A nanobody against a cyanobacterial transposase family protein

The target was a transposase family protein from Cyanophyceae, or possibly one domain of it: MDFYLDYILDLPGVKVESCTQIEGRILLGLRILGEGIVCHHCQQYTEQLHQNRPILVRDLPVFGRPVYLKIPRRQFYCPSCQRYPTERIDFLDIKRRHTQRYEQNIYERVKQSSMEQIGREEELSYHEIKEIFARGNKVQKKNRLETG

The starting binder was a nanobody: QLQLQESGPGLVKPSETLSLTCTVSGGSISISGYAWGWIRQPPGKGLEWIGHIHNLVYPDYNPSLENRVTISVDTSKNQFSLKLSSVTAADTAVYYCARKDSGYLDPSVPLFDYRGQGTLVTVSS

Backbone model:
Amino acid sequence: MDFYLDYILDLPGVKVESCTQIEGRILLGLRILGEGIVCHHCQQYTEQLHQNRPILVRDLPVFGRPVYLKIPRRQFYCPSCQRYPTERIDFLDIKRRHTQRYEQNIYERVKQSSMEQIGREEELSYHEIKEIFARGNKVQKKNRLETG
Amino acid sequence: QLQLQESGPGLVKPSETLSLTCTVSGGSISISGYAWGWIRQPPGKGLEWIGHIHNLVYPDYNPSLENRVTISVDTSKNQFSLKLSSVTAADTAVYYCARKDSGYLDPSVPLFDYRGQGTLVTVSS
């Protein structure tokens, strides 16, 4: 795997396994480092993979080209507590289709421009931008209360 | 309002390639978060998923058809297309183009929010 792609991507715990480009858009296939997880219920390690349902996640562009990540979403069986924990991904919030850094970028740009303009630039629906902005406002309000 | 319209020949000879185009109006196929694709309904049977392309970057095909199927996109015409090679009488069906939310990459739960009216394609000599 190309060492430089991993370095440019700069996301924790993953390696780039493939890079393809279709219609001016980049798709990076990722592998999560490590064969198992620490069960968040009982803190015991497991490598017993139960299922993997990859997800497609939007990330920051590279050289002006939109970037999508194909990321494993692995669920393991924990024999110690007999549960099926799903692997947590540090740079992606649960059930989201955009990386945390992508959402933060959109949030900051919407404060300086219109949602319509950002939607055209990013090929995002108005609804998606409103949702990203709403989530960013909740984070900003929480941060202000905790630091202020 | 988003509308999808199928076009293409209604009759295809066995062993030839079935080729259909879906023209999208009332919205852009470049909008992120959607998958664009094809389903079909053979006479007297249920719907069968053919394939779709997520966010214009990730094609996902029904494994039973993947060796014969290509879905392509023309963003300048706001169109996407289906090519199904080496057709037989078993490929006779009503073909629909459709859009779905690009959530999980799991084809077993196709959840369409917009679908065309369908076009009958008959494979016959």

The site combined target strands bearing Arg25, Leu27, Arg53, Ile55, Leu56, Tyr68 and Lys70 with loops bearing Pro54, Arg97, Glu123 and Leu124. All three of the binder's CDR loops reached it. Residues are numbered sequentially along each chain, not by an antibody scheme. All structures were computer models, and the effects on binding were predicted from them, not measured. Each trial altered the working design, the best one up to that point.

Trial 1 swapped binder Ser30 to Lys, Ser32 to Val and Leu105 to Phe. Ser30 had rested against target Glu123, Ser32 had hydrogen-bonded to target Tyr68 and the Glu123 backbone, and Leu105 had touched target Leu56. Predicted affinity fell sharply, and no reliable pose emerged. Valine lacks serine's hydroxyl, which may have contributed.

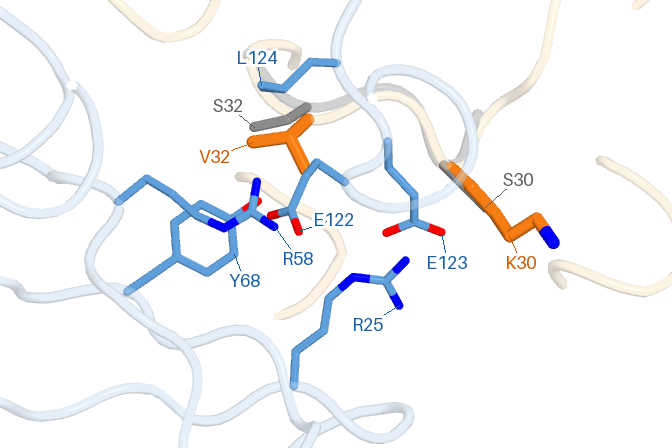
Ser32 to Val and Ser30 to Lys are laid onto the earlier pose, with old side chains gray, new ones orange, and target residues, including Tyr68 and Glu123, blue. These views use one predicted model apiece and draw its polar contacts as dashes; some don't hold up in repeat predictions, and the text doesn't count them.

Trial 2 changed Asn55 to Ser, Asp106 to Glu and Pro107 to Gly. Asn55 had lain against target Leu56 and Tyr68, Asp106 had formed a salt bridge with target Arg53, and Pro107 had no steady partner. Computed binding went down, and the pose was uncertain. A longer acid beside a flexible glycine may have loosened CDR3.

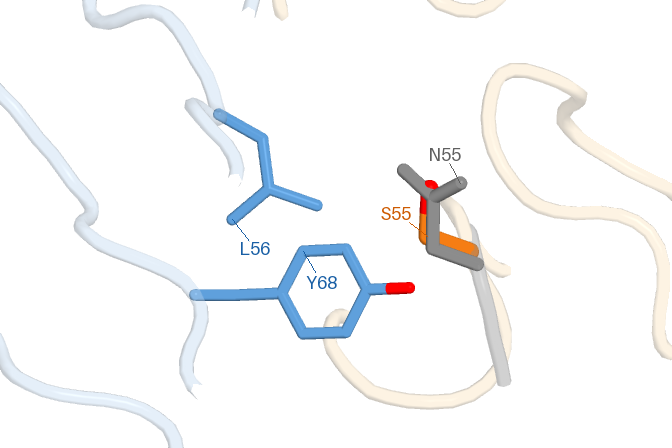
Asn55 to Ser is shown beside target Leu56 and Tyr68.

In trial 3, Gly33 to Asn and Asp106 to Asn altered the residues that held target Arg97 by a backbone hydrogen bond and target Arg53 by charge. Predicted affinity was much lower. The binder could not be placed reliably, but a neutral amide cannot make a salt bridge.

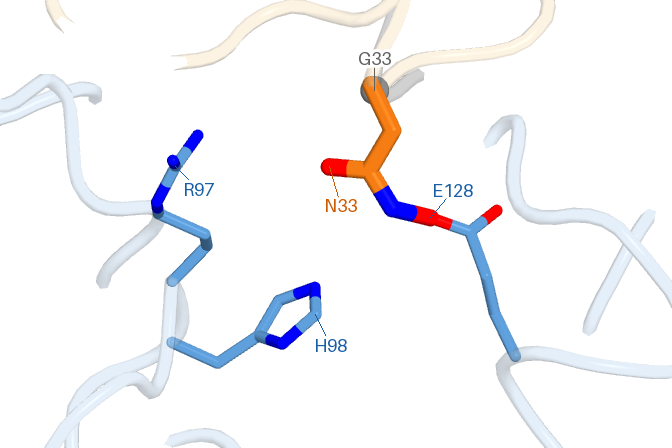
Gly33 to Asn is shown with target Arg97, His98 and Glu128.

Trial 4 paired Ile31 to Ser, in CDR1 against target Leu124 and Ser125, with Asn55 to Val, in CDR2 against target Leu56 and Tyr68. Computed binding went far down, leaving no dependable pose. Lost hydrophobic surface at 31 or awkward branching at 55 could have been responsible.

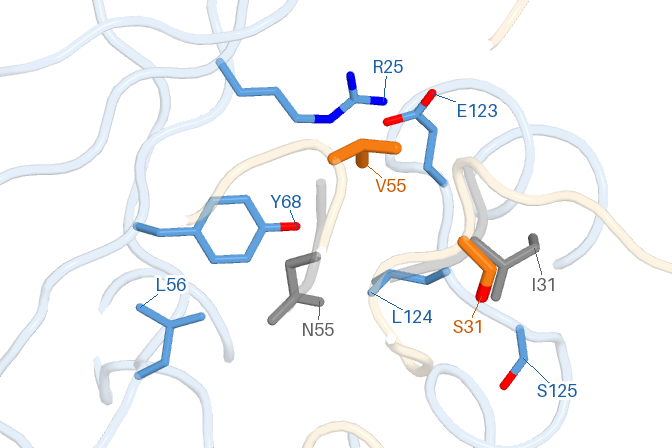
Ile31 to Ser and Asn55 to Val are laid onto the earlier pose near target Tyr68 and Leu124.

Trial 5 made Ser32 to Trp, Gly33 to Tyr and His54 to Phe. The first two had hydrogen-bonded to target Tyr68, Glu123 and Arg97, while His54 grazed target Leu56. Predicted affinity fell steeply and the pose was unresolved, perhaps because large rings kept the CDR1 backbone from its partners.

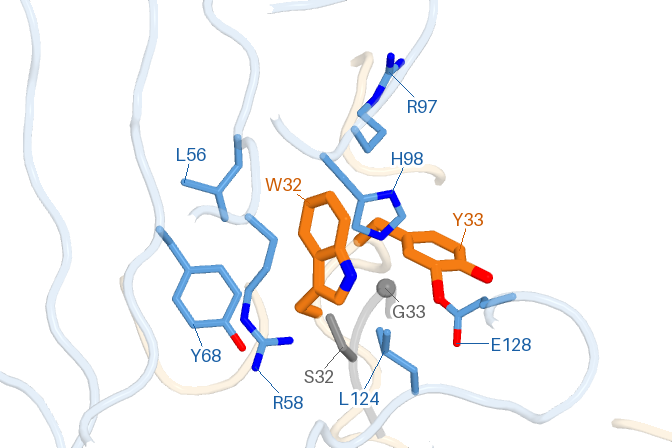
Ser32 to Trp and Gly33 to Tyr appear with target Tyr68, Arg97 and Leu124.

Trial 6 swapped Val109 to Pro, at a CDR3 position without steady target contact. Predicted affinity rose, and this became the working design. The proline made no steady contact either, but Tyr104 now met target Arg53, and Leu105 reached target Lys70 and hydrogen-bonded to the target Pro54 backbone. Binder Asp101 lost its salt bridge to target Arg97. Proline restricts the backbone and probably favored a better-fitting loop shape.

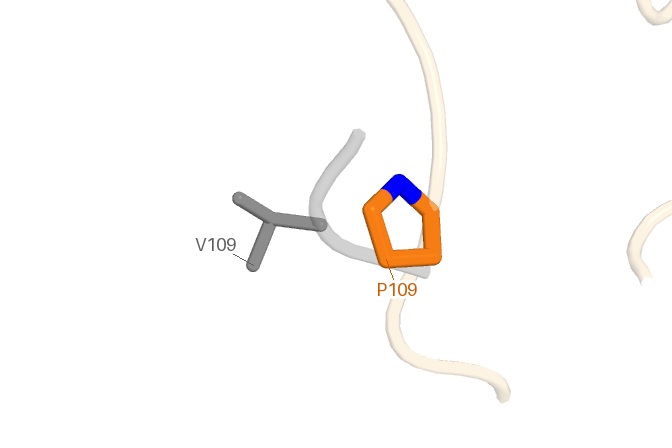
Val109 to Pro is shown with the old binder laid onto the new pose.

Trial 7 combined Ile31 to Val, against target Ser125, with Gly103 to Asp, where the glycine had brushed target Ile55 and Arg97. Predicted affinity was far lower, with no trustworthy pose. An acid near arginine might seem suitable, but it may have lacked room.

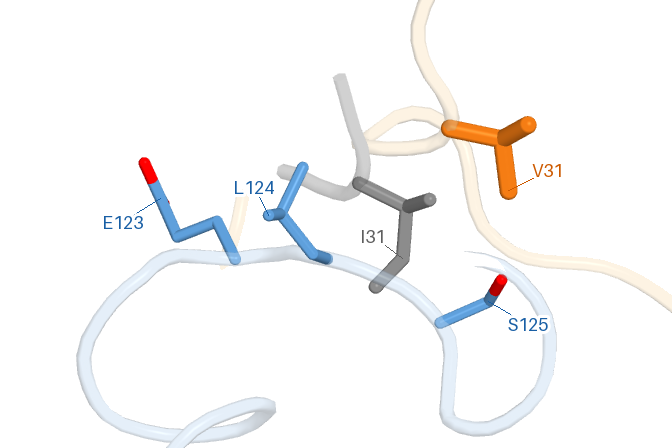
Ile31 to Val is shown with target Glu123, Leu124 and Ser125.

Trial 8 changed Tyr58 to Arg and Asp106 to Tyr. Tyr58 had lain on target Leu27 and Lys70, hydrogen-bonding to the lysine, and Asp106 had paired with target Arg53. Computed binding went down heavily, and no clear pose remained. Both swaps made the binder more positive, which probably suited these basic strands poorly.

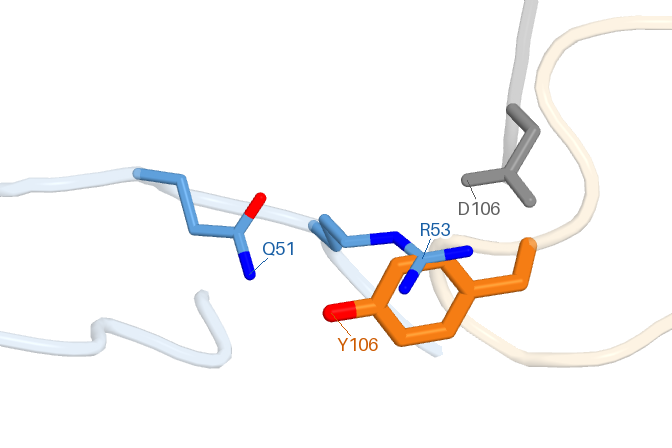
Asp106 to Tyr appears beside target Gln51 and Arg53.

Trial 9 made the single swap Gly103 to Thr, at the edge of target Ile55 and Arg97. Predicted affinity fell. The threonine gained a backbone hydrogen bond to target Arg97, so the contacts did not explain the loss; the loop may have needed glycine's backbone freedom.

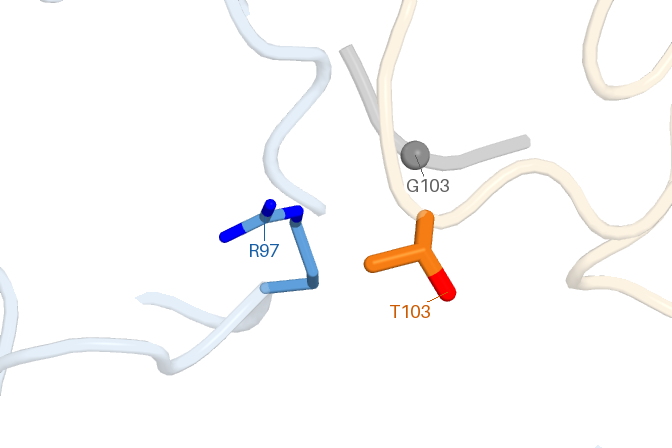
Gly103 to Thr is shown with target Arg97.

Trial 10 brought together Asn55 to Ser, Pro59 to Ile and Leu105 to Ala. Asn55 had touched target Leu56 and Tyr68, Pro59 had no steady partner, and Leu105 had spanned target Pro54, Ile55, Leu56 and Lys70. Computed binding went up, and all three swaps were kept. Ser55 still met target Tyr68, while Ala105 covered less surface but retained the backbone bond to target Pro54. Binder Ser32, Gly33 and His54 gained contacts with target Tyr68, Arg97 and Leu56 respectively, as Ser30 eased off target Glu123. The loops may have settled more snugly, though no single swap could be credited.

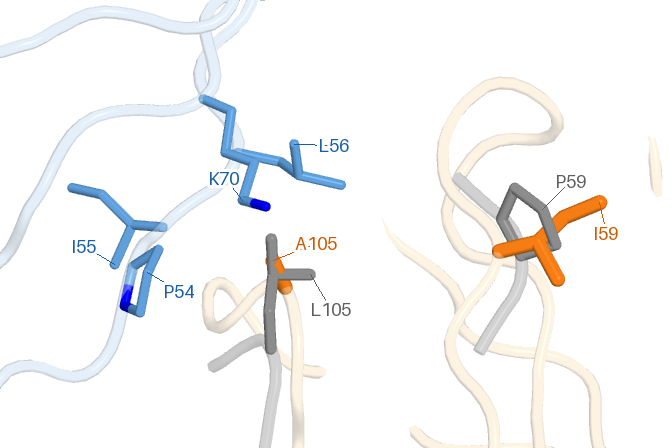
Leu105 to Ala and Pro59 to Ile are shown with target Pro54, Ile55, Leu56 and Lys70.

Trial 11 swapped Val57 to Tyr, Tyr58 to Asp and Tyr104 to Arg. The CDR2 pair had covered target Arg25, Leu27, Leu56, Tyr68 and Lys70, and Tyr104 had lain on target Arg53 and Ile55. Predicted affinity fell greatly, without a credible pose. Removing the original rings probably cost hydrophobic contact, and Arg104 may have repelled target Arg53.

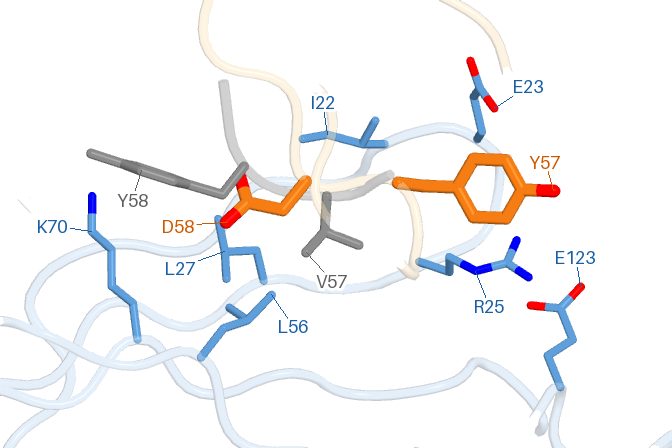
Tyr58 to Asp and Val57 to Tyr appear with target Arg25, Leu27 and Lys70.

Trial 12 joined Gly103 to Thr with Pro107 to Gly. By now Gly103 shared a backbone hydrogen bond with target Leu56, and Pro107 skimmed target Arg53. Predicted affinity was much lower. Thr103 leaned on target Arg97 in place of that bond, and Asp106 lost a backbone bond to target Arg53, suggesting that CDR3 had shifted along the strand.

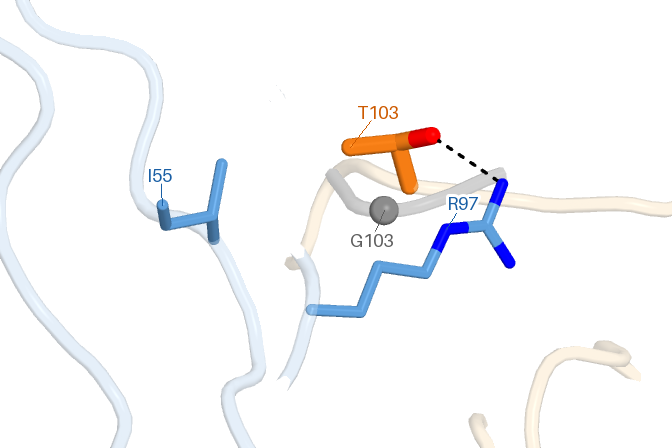
Gly103 to Thr is shown beside target Ile55 and Arg97.

Trial 13 made Ile31 to Lys, Ser102 to Tyr and Ala105 to Phe. Ile31 had met target Glu123 and Leu124, Ser102 had grazed target Arg97, and Ala105 had sat on target Pro54 and Leu56. Computed binding went down sharply. The pose was uncertain, but the added rings may have crowded CDR3.

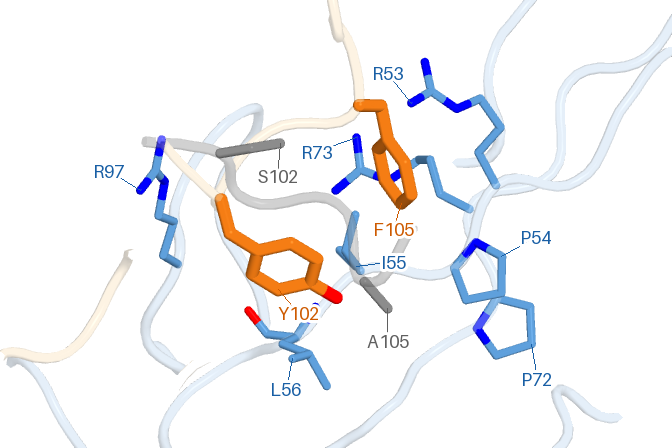
Ala105 to Phe and Ser102 to Tyr are laid onto the earlier pose near target Pro54, Leu56 and Arg97.

Trial 14 changed Ser30 to Lys, just within reach of target Glu123, and Pro110 to Ser, which had no steady contact. Predicted affinity fell a long way. Lys30 formed a salt bridge with target Glu123 and Val57 reached target Leu56, but Ser32, Gly33 and His54 lost the contacts gained in trial 10. The new charge pair may have come at the expense of the surrounding fit.

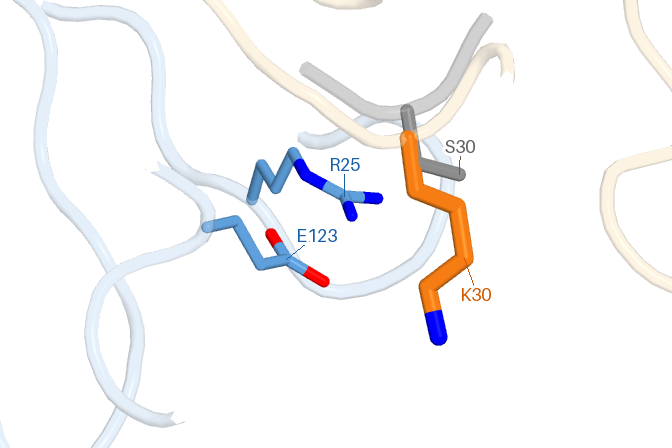
Ser30 to Lys is shown with target Arg25 and Glu123.

Trial 15 combined Val57 to Tyr, Tyr104 to Phe and Asp106 to Glu. Val57 had nestled among target Arg25, Leu27 and Tyr68, while the other two engaged target Arg53. Predicted affinity was far lower, and the binder had no settled placement. Tyrosine may have been too large at 57, though either subtler swap could also have mattered.

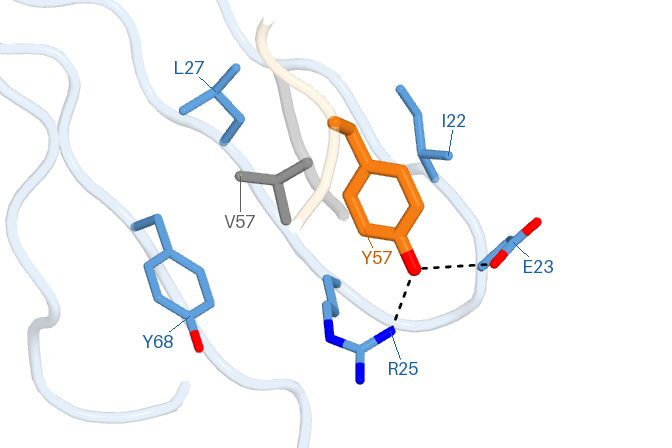
Val57 to Tyr appears among target Arg25, Leu27 and Tyr68.

Trial 16 swapped Ala105 to Leu, over target Pro54 and Leu56, and Pro110 to Ser, off the interface. Predicted affinity was higher, and both entered the working design. Leucine again reached target Ile55 and Lys70, Tyr104 met target Arg73, and Ser32 traded packing for a hydrogen bond to target Tyr68. Hydrogen bonds from Tyr58 to target Lys70 and from Asp106 to target Arg53 were lost. Broader hydrophobic coverage plausibly helped, although neither swap was tested alone.

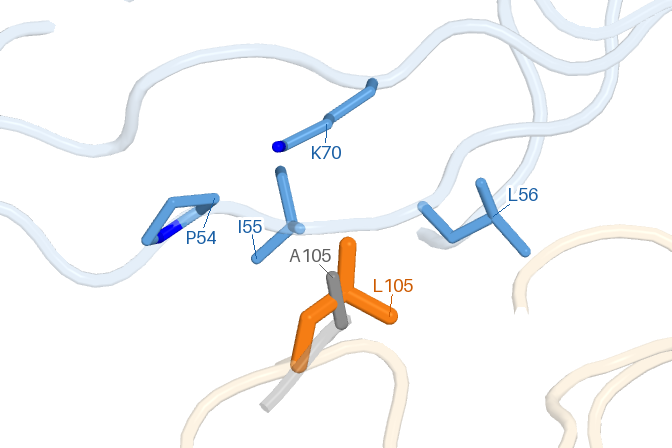
Ala105 to Leu is shown with target Pro54, Ile55, Leu56 and Lys70.

Trial 17 made Ser55 to Thr, Ile59 to Thr and Leu111 to Ile. Ser55 had rested on target Tyr68, and the others had brushed target Ile22 and Arg53 respectively. Computed binding went far down, with no reliable pose. Threonine branches close to the backbone and may have been cramped at 55.

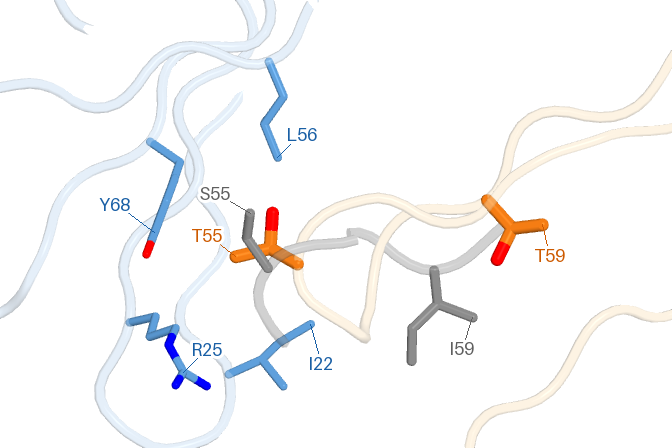
Ser55 to Thr and Ile59 to Thr appear with target Ile22, Leu56 and Tyr68.

Trial 18 changed only Ser55 to Ile, against target Tyr68. Predicted affinity fell sharply, and the pose was again unresolved. Together with the valine and threonine variants, this suggested that the position disfavored beta-branched side chains.

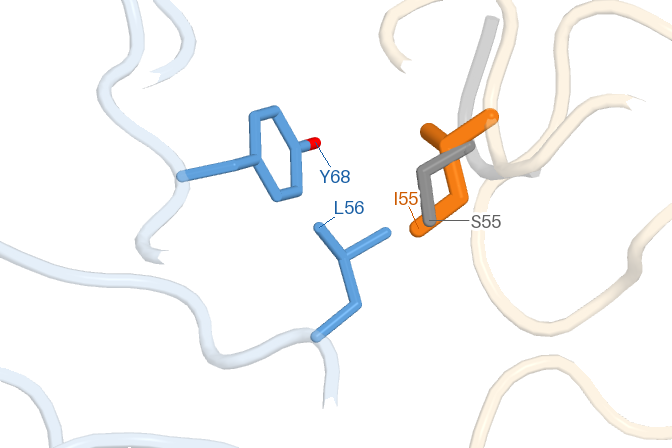
Ser55 to Ile is shown beside target Leu56 and Tyr68.

The best design came from trial 16 and carried Asn55 to Ser, Pro59 to Ile, Val109 to Pro and Pro110 to Ser. Its interface was modelled with confidence, and its predicted affinity was far higher than at the start.

Its sequence was: QLQLQESGPGLVKPSETLSLTCTVSGGSISISGYAWGWIRQPPGKGLEWIGHIHSLVYIDYNPSLENRVTISVDTSKNQFSLKLSSVTAADTAVYYCARKDSGYLDPSPSLFDYRGQGTLVTVSS

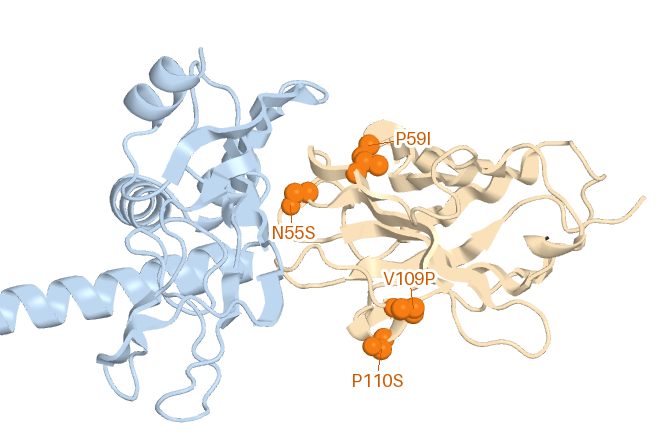
The whole final complex is shown with the target pale blue, the binder pale orange and the changed side chains as orange spheres.

The predictions favored a binder whose backbone could approach this target closely. Small residues served that need: Ser32 bonded to target Tyr68 and Glu123, Gly33 to target Arg97, and Gly103 to target Leu56. Ile31 covered target Leu124, while a small Ser55, a compact Val57 and an aromatic Tyr58 fitted the patch around target Leu27, Tyr68 and Lys70. In CDR3, aromatic Tyr104 and aliphatic Leu105 lay along target Arg53 to Leu56, probably helped by Pro109, and in the final model acidic Asp101 and Asp106 paired with target Arg97 and Arg53.

The clearest things to avoid were isoleucine at binder position 55 and threonine at 103, each tested alone. Less directly, the predictions disfavored larger side chains at 32, 33 and 57, phenylalanine at 105, replacement of Ile31, Tyr58, Tyr104 or Asp106, and added positive charge, even where it made a new salt bridge.